# Tuning an antibody against a bacterial pleckstrin homology domain

The target, from a bacterial pleckstrin homology domain-containing protein: MEAAQIAEWMFIEEVPIPEDVMALLVPGEQAVVAFKTFRDSAIFTTKRLIMRDAQGLRGKKVEVYSLPYSSINMWSTENAGTLDFNAEIELWTRAGKIKVKIGRGLDVRRIDSLIAHSVLGG

The starting antibody Fv: VH: QVQLVQSGAEVKKPGASVKVSCKASGYFFLYYPMNWMRQAPGQGLEWMGWIDALMGETTYADKFQGRVTFTLDTSISTAYMELSRLRSDDTAVYYCARAFFSGFSVYLDYWGQGTLVTVSS VL: DVVMTQSPLSLPVTLGQPASISCRSSQSLLLSNGKNSLHWYLQKPGQSPQLLIYLASNRDSGVPDRFSGSGSGTDFTLKISRVEAEDVGVYYCMQSYTDRHTFGQGTKLEIK

Residues are numbered sequentially along each chain, not by an antibody scheme. Every structure and outcome here is a model's prediction, and none comes from an experiment.

The site combines a target strand carrying V32 and V33, a helix bearing R109, R110 and H117, the stretch from E13 to P16, and a loop from R104 to D107. The heavy chain supplies most of the contacts. Each variant is built on the best design so far, the incumbent, and compared with it.

## CDR-H1 and the strand

The first variant is heavy F28Y, which adds a hydroxyl to a ring resting against target Q30, V32 and T46. The computed result is far weaker binding. No reliable pose emerges, so the cause is a guess: the hydroxyl may crowd the patch or be buried without a partner.

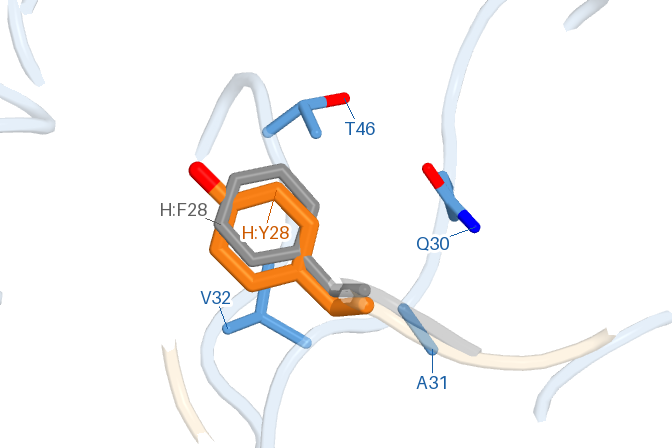
Heavy F28Y laid onto the incumbent's pose, with the old side chain gray, the new one orange, and target Q30, A31, V32 and T46 blue. Dashes in these pictures mark polar contacts in a single prediction; the text goes by what most predictions agree on, which may be fewer bonds.

Next come heavy F28M, L30I and F101N, replacing residues that touch the target's V32 patch, H117 and R110, respectively. Predicted affinity declines steeply from the incumbent's, and the model cannot place the antibody with confidence. Losing the ring at heavy 28 is one possible cause.

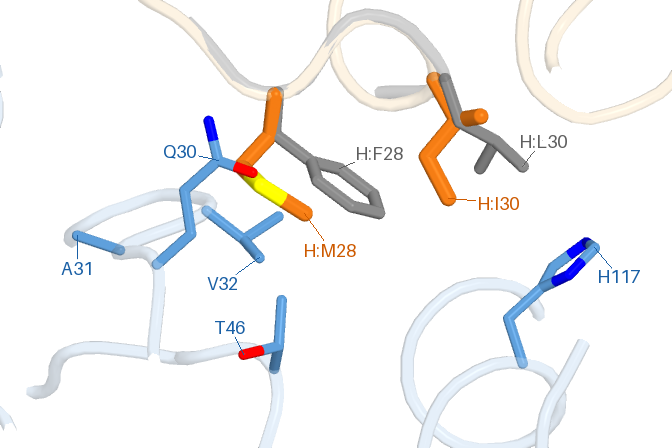
Heavy F28M and L30I laid onto the incumbent's pose, near target Q30, V32, T46 and H117.

Heavy F28H, Y32M and L54S alter the same ring, a tyrosine hydrogen-bonded to the target V32 backbone, and a leucine lying across target R110, S113 and H117. This variant's engagement likely fades sharply. Its pose is uncertain, though methionine cannot replace the tyrosine's hydroxyl and serine offers little packing surface.

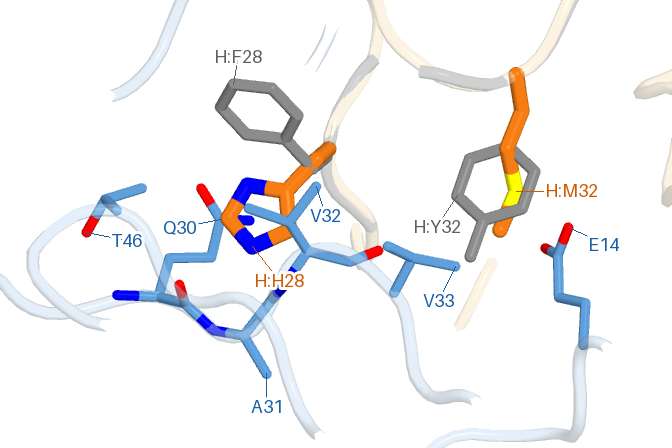
Heavy F28H and Y32M laid onto the incumbent's pose, near target E14, Q30, V32, V33 and T46.

## CDR-H3 and the target loop

Heavy F101N and F104R arrive with light N33H. Beforehand, heavy F101 leans on target R110, heavy F104 covers target G105 and L106, and light N33 only grazes G105. Binding is computed to be tighter, and this variant becomes the incumbent.

Heavy N101 still meets target R110, heavy R104 hydrogen-bonds to the backbone of target R104, and light H33 settles against target R104 and G105. A loop with accessible backbone may suit polar partners, but the gain cannot be assigned to any one substitution.

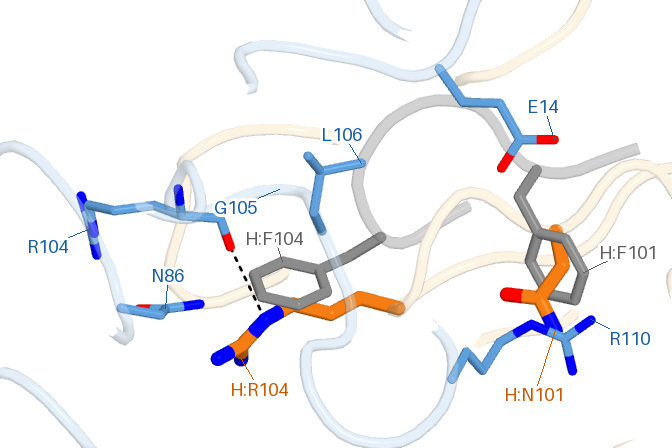
Heavy F104R and F101N with target E14, R104, G105, L106 and R110.

## Along the helix and around the rim

Heavy F28L, Y31L and L54V shrink three side chains. Heavy F28 sits on the V32 patch and L54 on the helix, while Y31 contacts target V32, V33 and L114 and hydrogen-bonds to E14 and, through its backbone, R110. Predicted affinity falls far below the incumbent's. No dependable pose results, but the smaller residues plausibly leave gaps, and leucine cannot keep the bond to target E14.

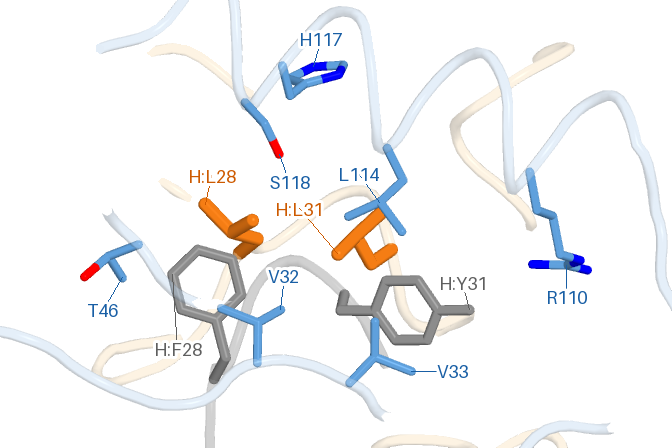
Heavy Y31L and F28L with target V32, V33, T46, R110 and L114.

Heavy L30H, M55Y and G103H put rings where leucine touches target H117, methionine lies along target R109 and R110, and glycine brushes target G105. Engagement likely weakens greatly. The modelled placement is too doubtful to show why, although rigid rings may fit poorly where methionine and glycine can flex.

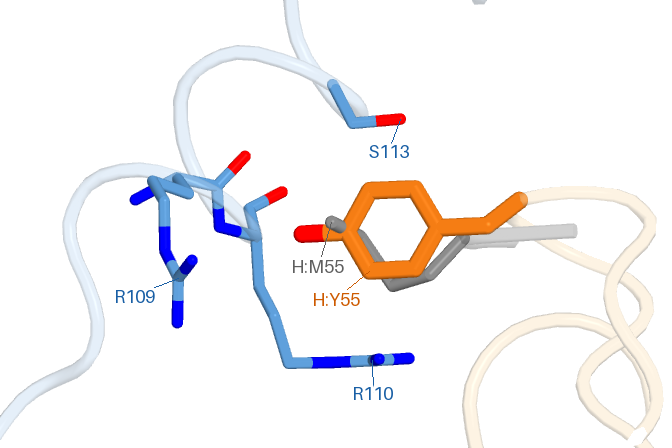
Heavy M55Y with target R109, R110 and S113.

Heavy G56N, heavy V106A and light D99S all change residues with no lasting target contact. The computation gives tighter binding, so all three carry forward.

None of the new residues holds a steady contact either. Elsewhere, heavy S102 gains packing and a hydrogen bond with target R110, while heavy R104 loses its bond to the target backbone. The benefit may be indirect, through the shape of the antibody's loops.

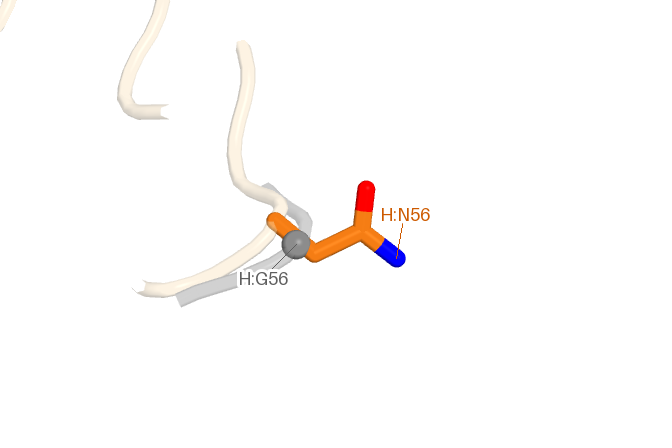
Heavy G56N, with no target residue near enough to draw.

## The heavy loops from Q30 to R110

The next variant combines heavy Y27D, F28V and S102R. Heavy Y27 bonds through its backbone to target Q30, beside the F28 ring on the V32 patch, and heavy S102 bonds to target R110. Affinity is predicted to drop far below the incumbent's, with no trustworthy pose. Valine may underfill the patch, and the added arginine may repel target R110.

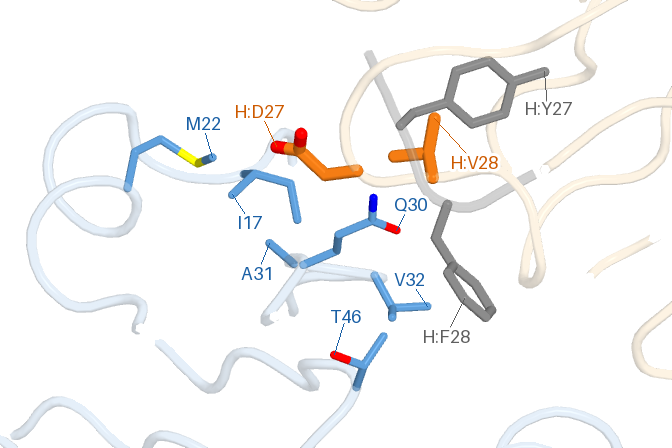
Heavy F28V and Y27D with target I17, M22, Q30, V32 and T46.

Heavy Y27K, Y31T and F100Y change the residue bonded to target Q30, the tyrosine spanning strand and helix, and a ring lying on target E14, V15 and P16. Engagement likely diminishes severely. The model settles on no clear arrangement; one suspect is threonine, which is probably too short to do the work of heavy Y31.

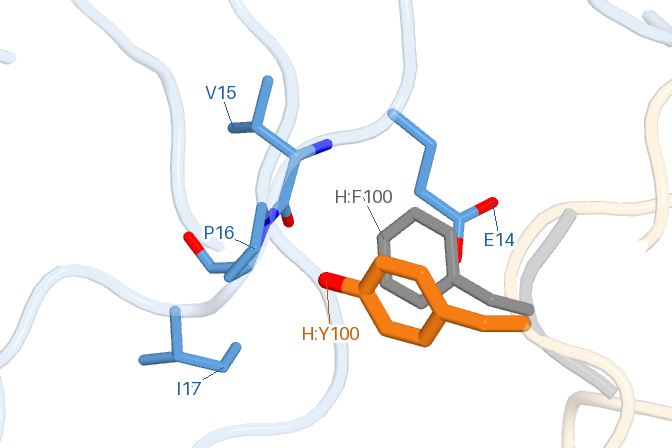
Heavy F100Y laid onto the incumbent's pose, near target E14, V15, P16 and I17.

Heavy M55K, made alone, puts a positive charge where methionine lies against target R109 and R110. Computed binding is weaker. The lysine forms a salt bridge with target D107, and light K35 gains one with target E13, but the packing on R109 goes, as does the hydrogen bond from heavy S102 to R110. New salt bridges need not be a net gain: beside two arginines, a neutral, flexible chain seems the better fit.

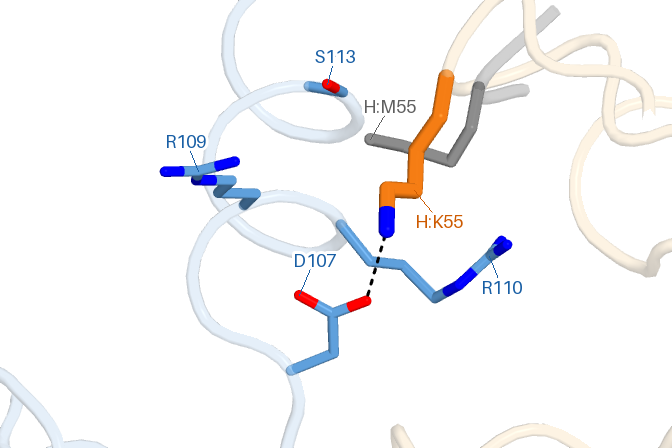
Heavy M55K with target D107, R109, R110 and S113.

Heavy F100Y now appears by itself, on the ring that covers target E14, V15 and P16. Predicted affinity declines from the incumbent's. Tyrosine keeps the E14 contact and hydrogen-bonds to the V15 backbone, but no longer packs against V15 or P16. Heavy F28 also loses target Q30, while light K35 gains its bridge to E13. Satisfying the hydroxyl may pull the ring off a more useful nonpolar surface.

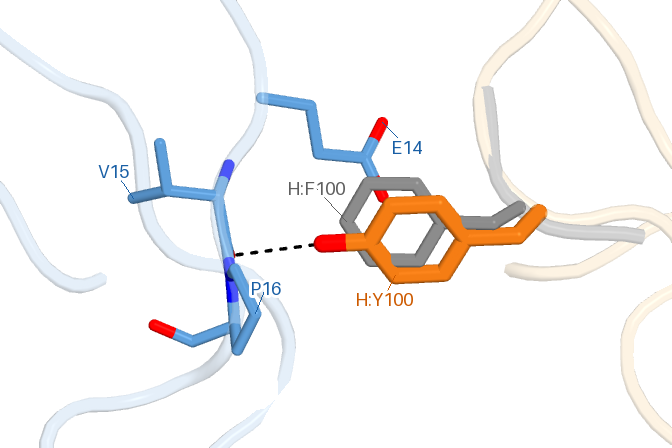
Heavy F100Y with target E14, V15 and P16.

Heavy F28H, heavy M55R and light H33D replace residues touching the target's V32 patch, R109 and R110, and R104 and G105, respectively. This variant's engagement likely fades dramatically.

Heavy H28 misses target T46, and light D33 misses target R104. Heavy R55 bridges to target D107 but sits close to the like charge of R109. Contacts also shift elsewhere, with heavy S102 leaving target R110. Thinner packing and repulsion probably both contribute.

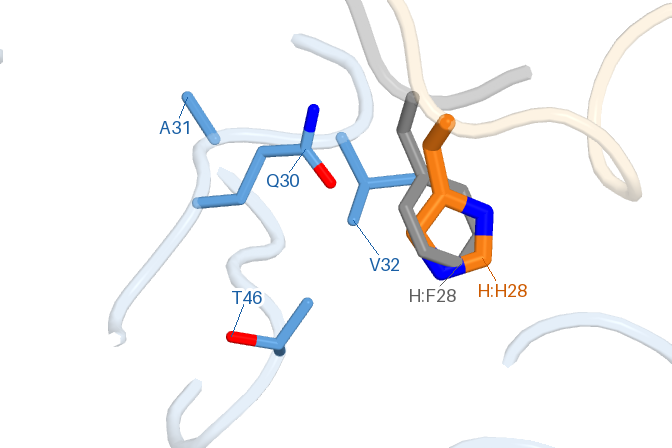
Heavy F28H with target Q30, A31, V32 and T46.

## CDR-H1 and target H117

Heavy L30F enlarges a leucine that, in the incumbent, only skims target H117. Binding is computed to tighten, and the variant takes over as incumbent. The phenylalanine now rests against H117, although heavy S102 loses its hydrogen bond to target R110. A broad, flat ring probably reaches the histidine more easily than a branched leucine does.

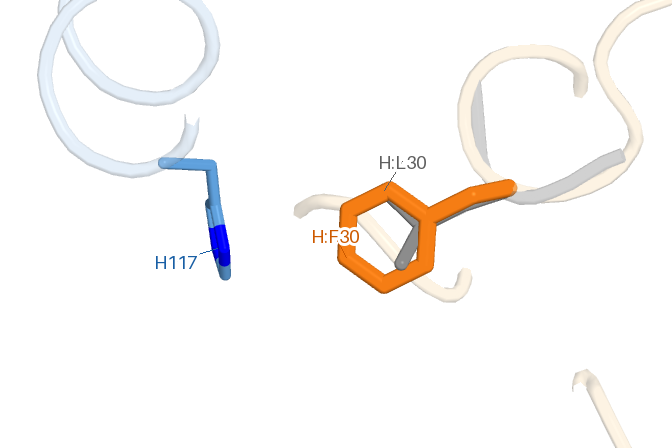
Heavy L30F with target H117.

Heavy F28I, F30L and N101Q remove the rings on the target's V32 patch and H117, and lengthen an asparagine that just reaches target E14. The prediction is a large decline in affinity from the incumbent.

Heavy I28 and L30 touch the same residues as the rings did, and heavy Q101 meets target R110, so the contacts alone do not explain the drop. Reversing the favorable L30F probably accounts for part of it, and isoleucine may fit its patch less closely.

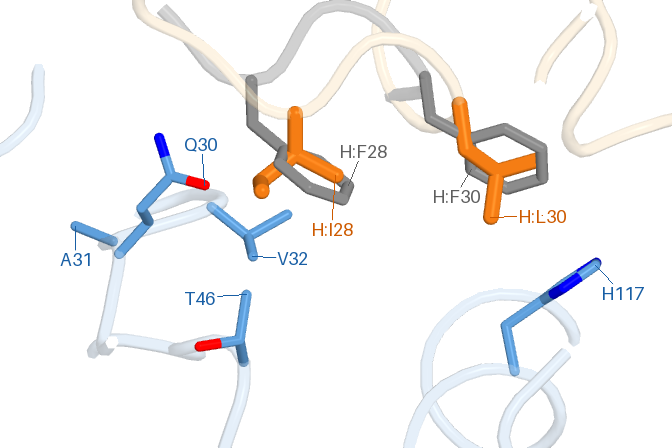
Heavy F28I and F30L with target Q30, V32, T46 and H117.

## Near target E13 and E14

Light K35H replaces a lysine that forms a salt bridge with target E13. Engagement likely weakens. The histidine finds no stable contact, heavy F28 loses target Q30, and light S32 loses its backbone hydrogen bond to target R104. Shorter and mostly uncharged, histidine is presumably a poor partner for this glutamate.

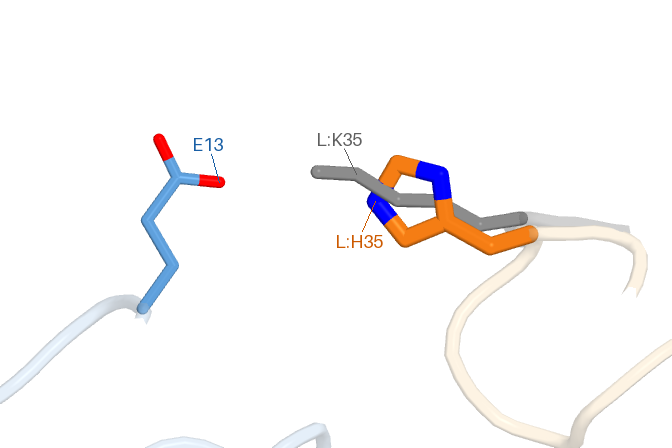
Light K35H with target E13.

Heavy N101L swaps the asparagine at the edge of target E14 for a nonpolar residue of similar size. The computed result is weaker binding. Leucine lies against target R110, heavy Y31 regains target E14, and heavy G103 makes a backbone bond with target G105. However, heavy E57 loses its salt bridge to target R109. That loss may outweigh the gains, or this charged neighborhood may simply prefer a small polar residue.

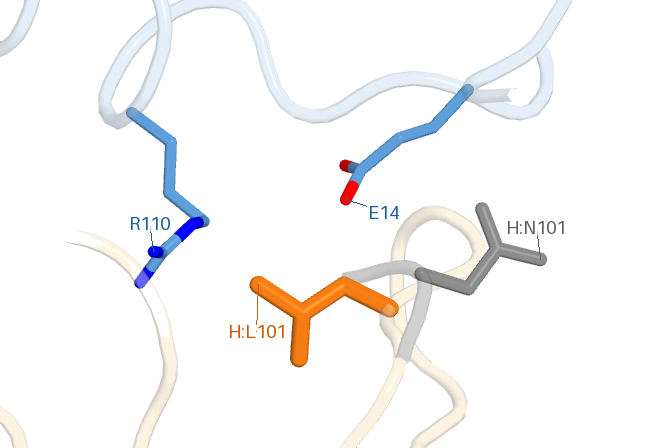
Heavy N101L with target E14 and R110.

## The whole interface

The best design is the incumbent established by heavy L30F. It carries heavy L30F, G56N, F101N, F104R and V106A, with light N33H and D99S. Its interface is modelled with confidence, and it is predicted to bind far better than the starting antibody.

Its sequence: VH: QVQLVQSGAEVKKPGASVKVSCKASGYFFFYYPMNWMRQAPGQGLEWMGWIDALMNETTYADKFQGRVTFTLDTSISTAYMELSRLRSDDTAVYYCARAFNSGRSAYLDYWGQGTLVTVSS VL: DVVMTQSPLSLPVTLGQPASISCRSSQSLLLSHGKNSLHWYLQKPGQSPQLLIYLASNRDSGVPDRFSGSGSGTDFTLKISRVEAEDVGVYYCMQSYTSRHTFGQGTKLEIK

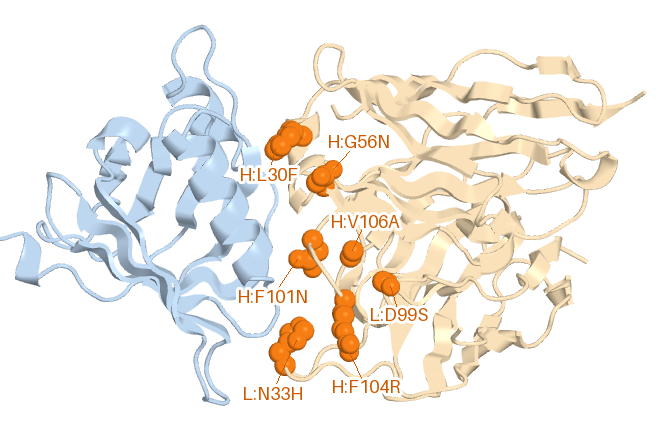
The final complex, with the target pale blue, the antibody pale orange, and side chains that differ from the start as orange spheres.

The predictions favor aromatic packing by the heavy chain: F28 on target Q30, V32 and T46, F30 on H117, and F100 on E14 to P16. Every variant that changes heavy 28 fares far worse, though only tyrosine is tested alone. Heavy Y31 and Y32 also look worth keeping against the strand, on the weaker evidence of combined substitutions.

Around target R109 and R110, the favored design pairs acidic heavy D52 and E57 with neutral L54 and M55, and keeps a small polar residue at heavy 101. From the light chain, it offers K35 to target E13 and H33 to target R104 and G105, although the histidine's benefit is never isolated.

The predictions argue against a hydroxyl on heavy F28 or F100, a positive charge at heavy 55, leucine at heavy 101, and giving up the lysine at light 35. On this target, they tend to favor preserving close packing over trading it for a new polar bond.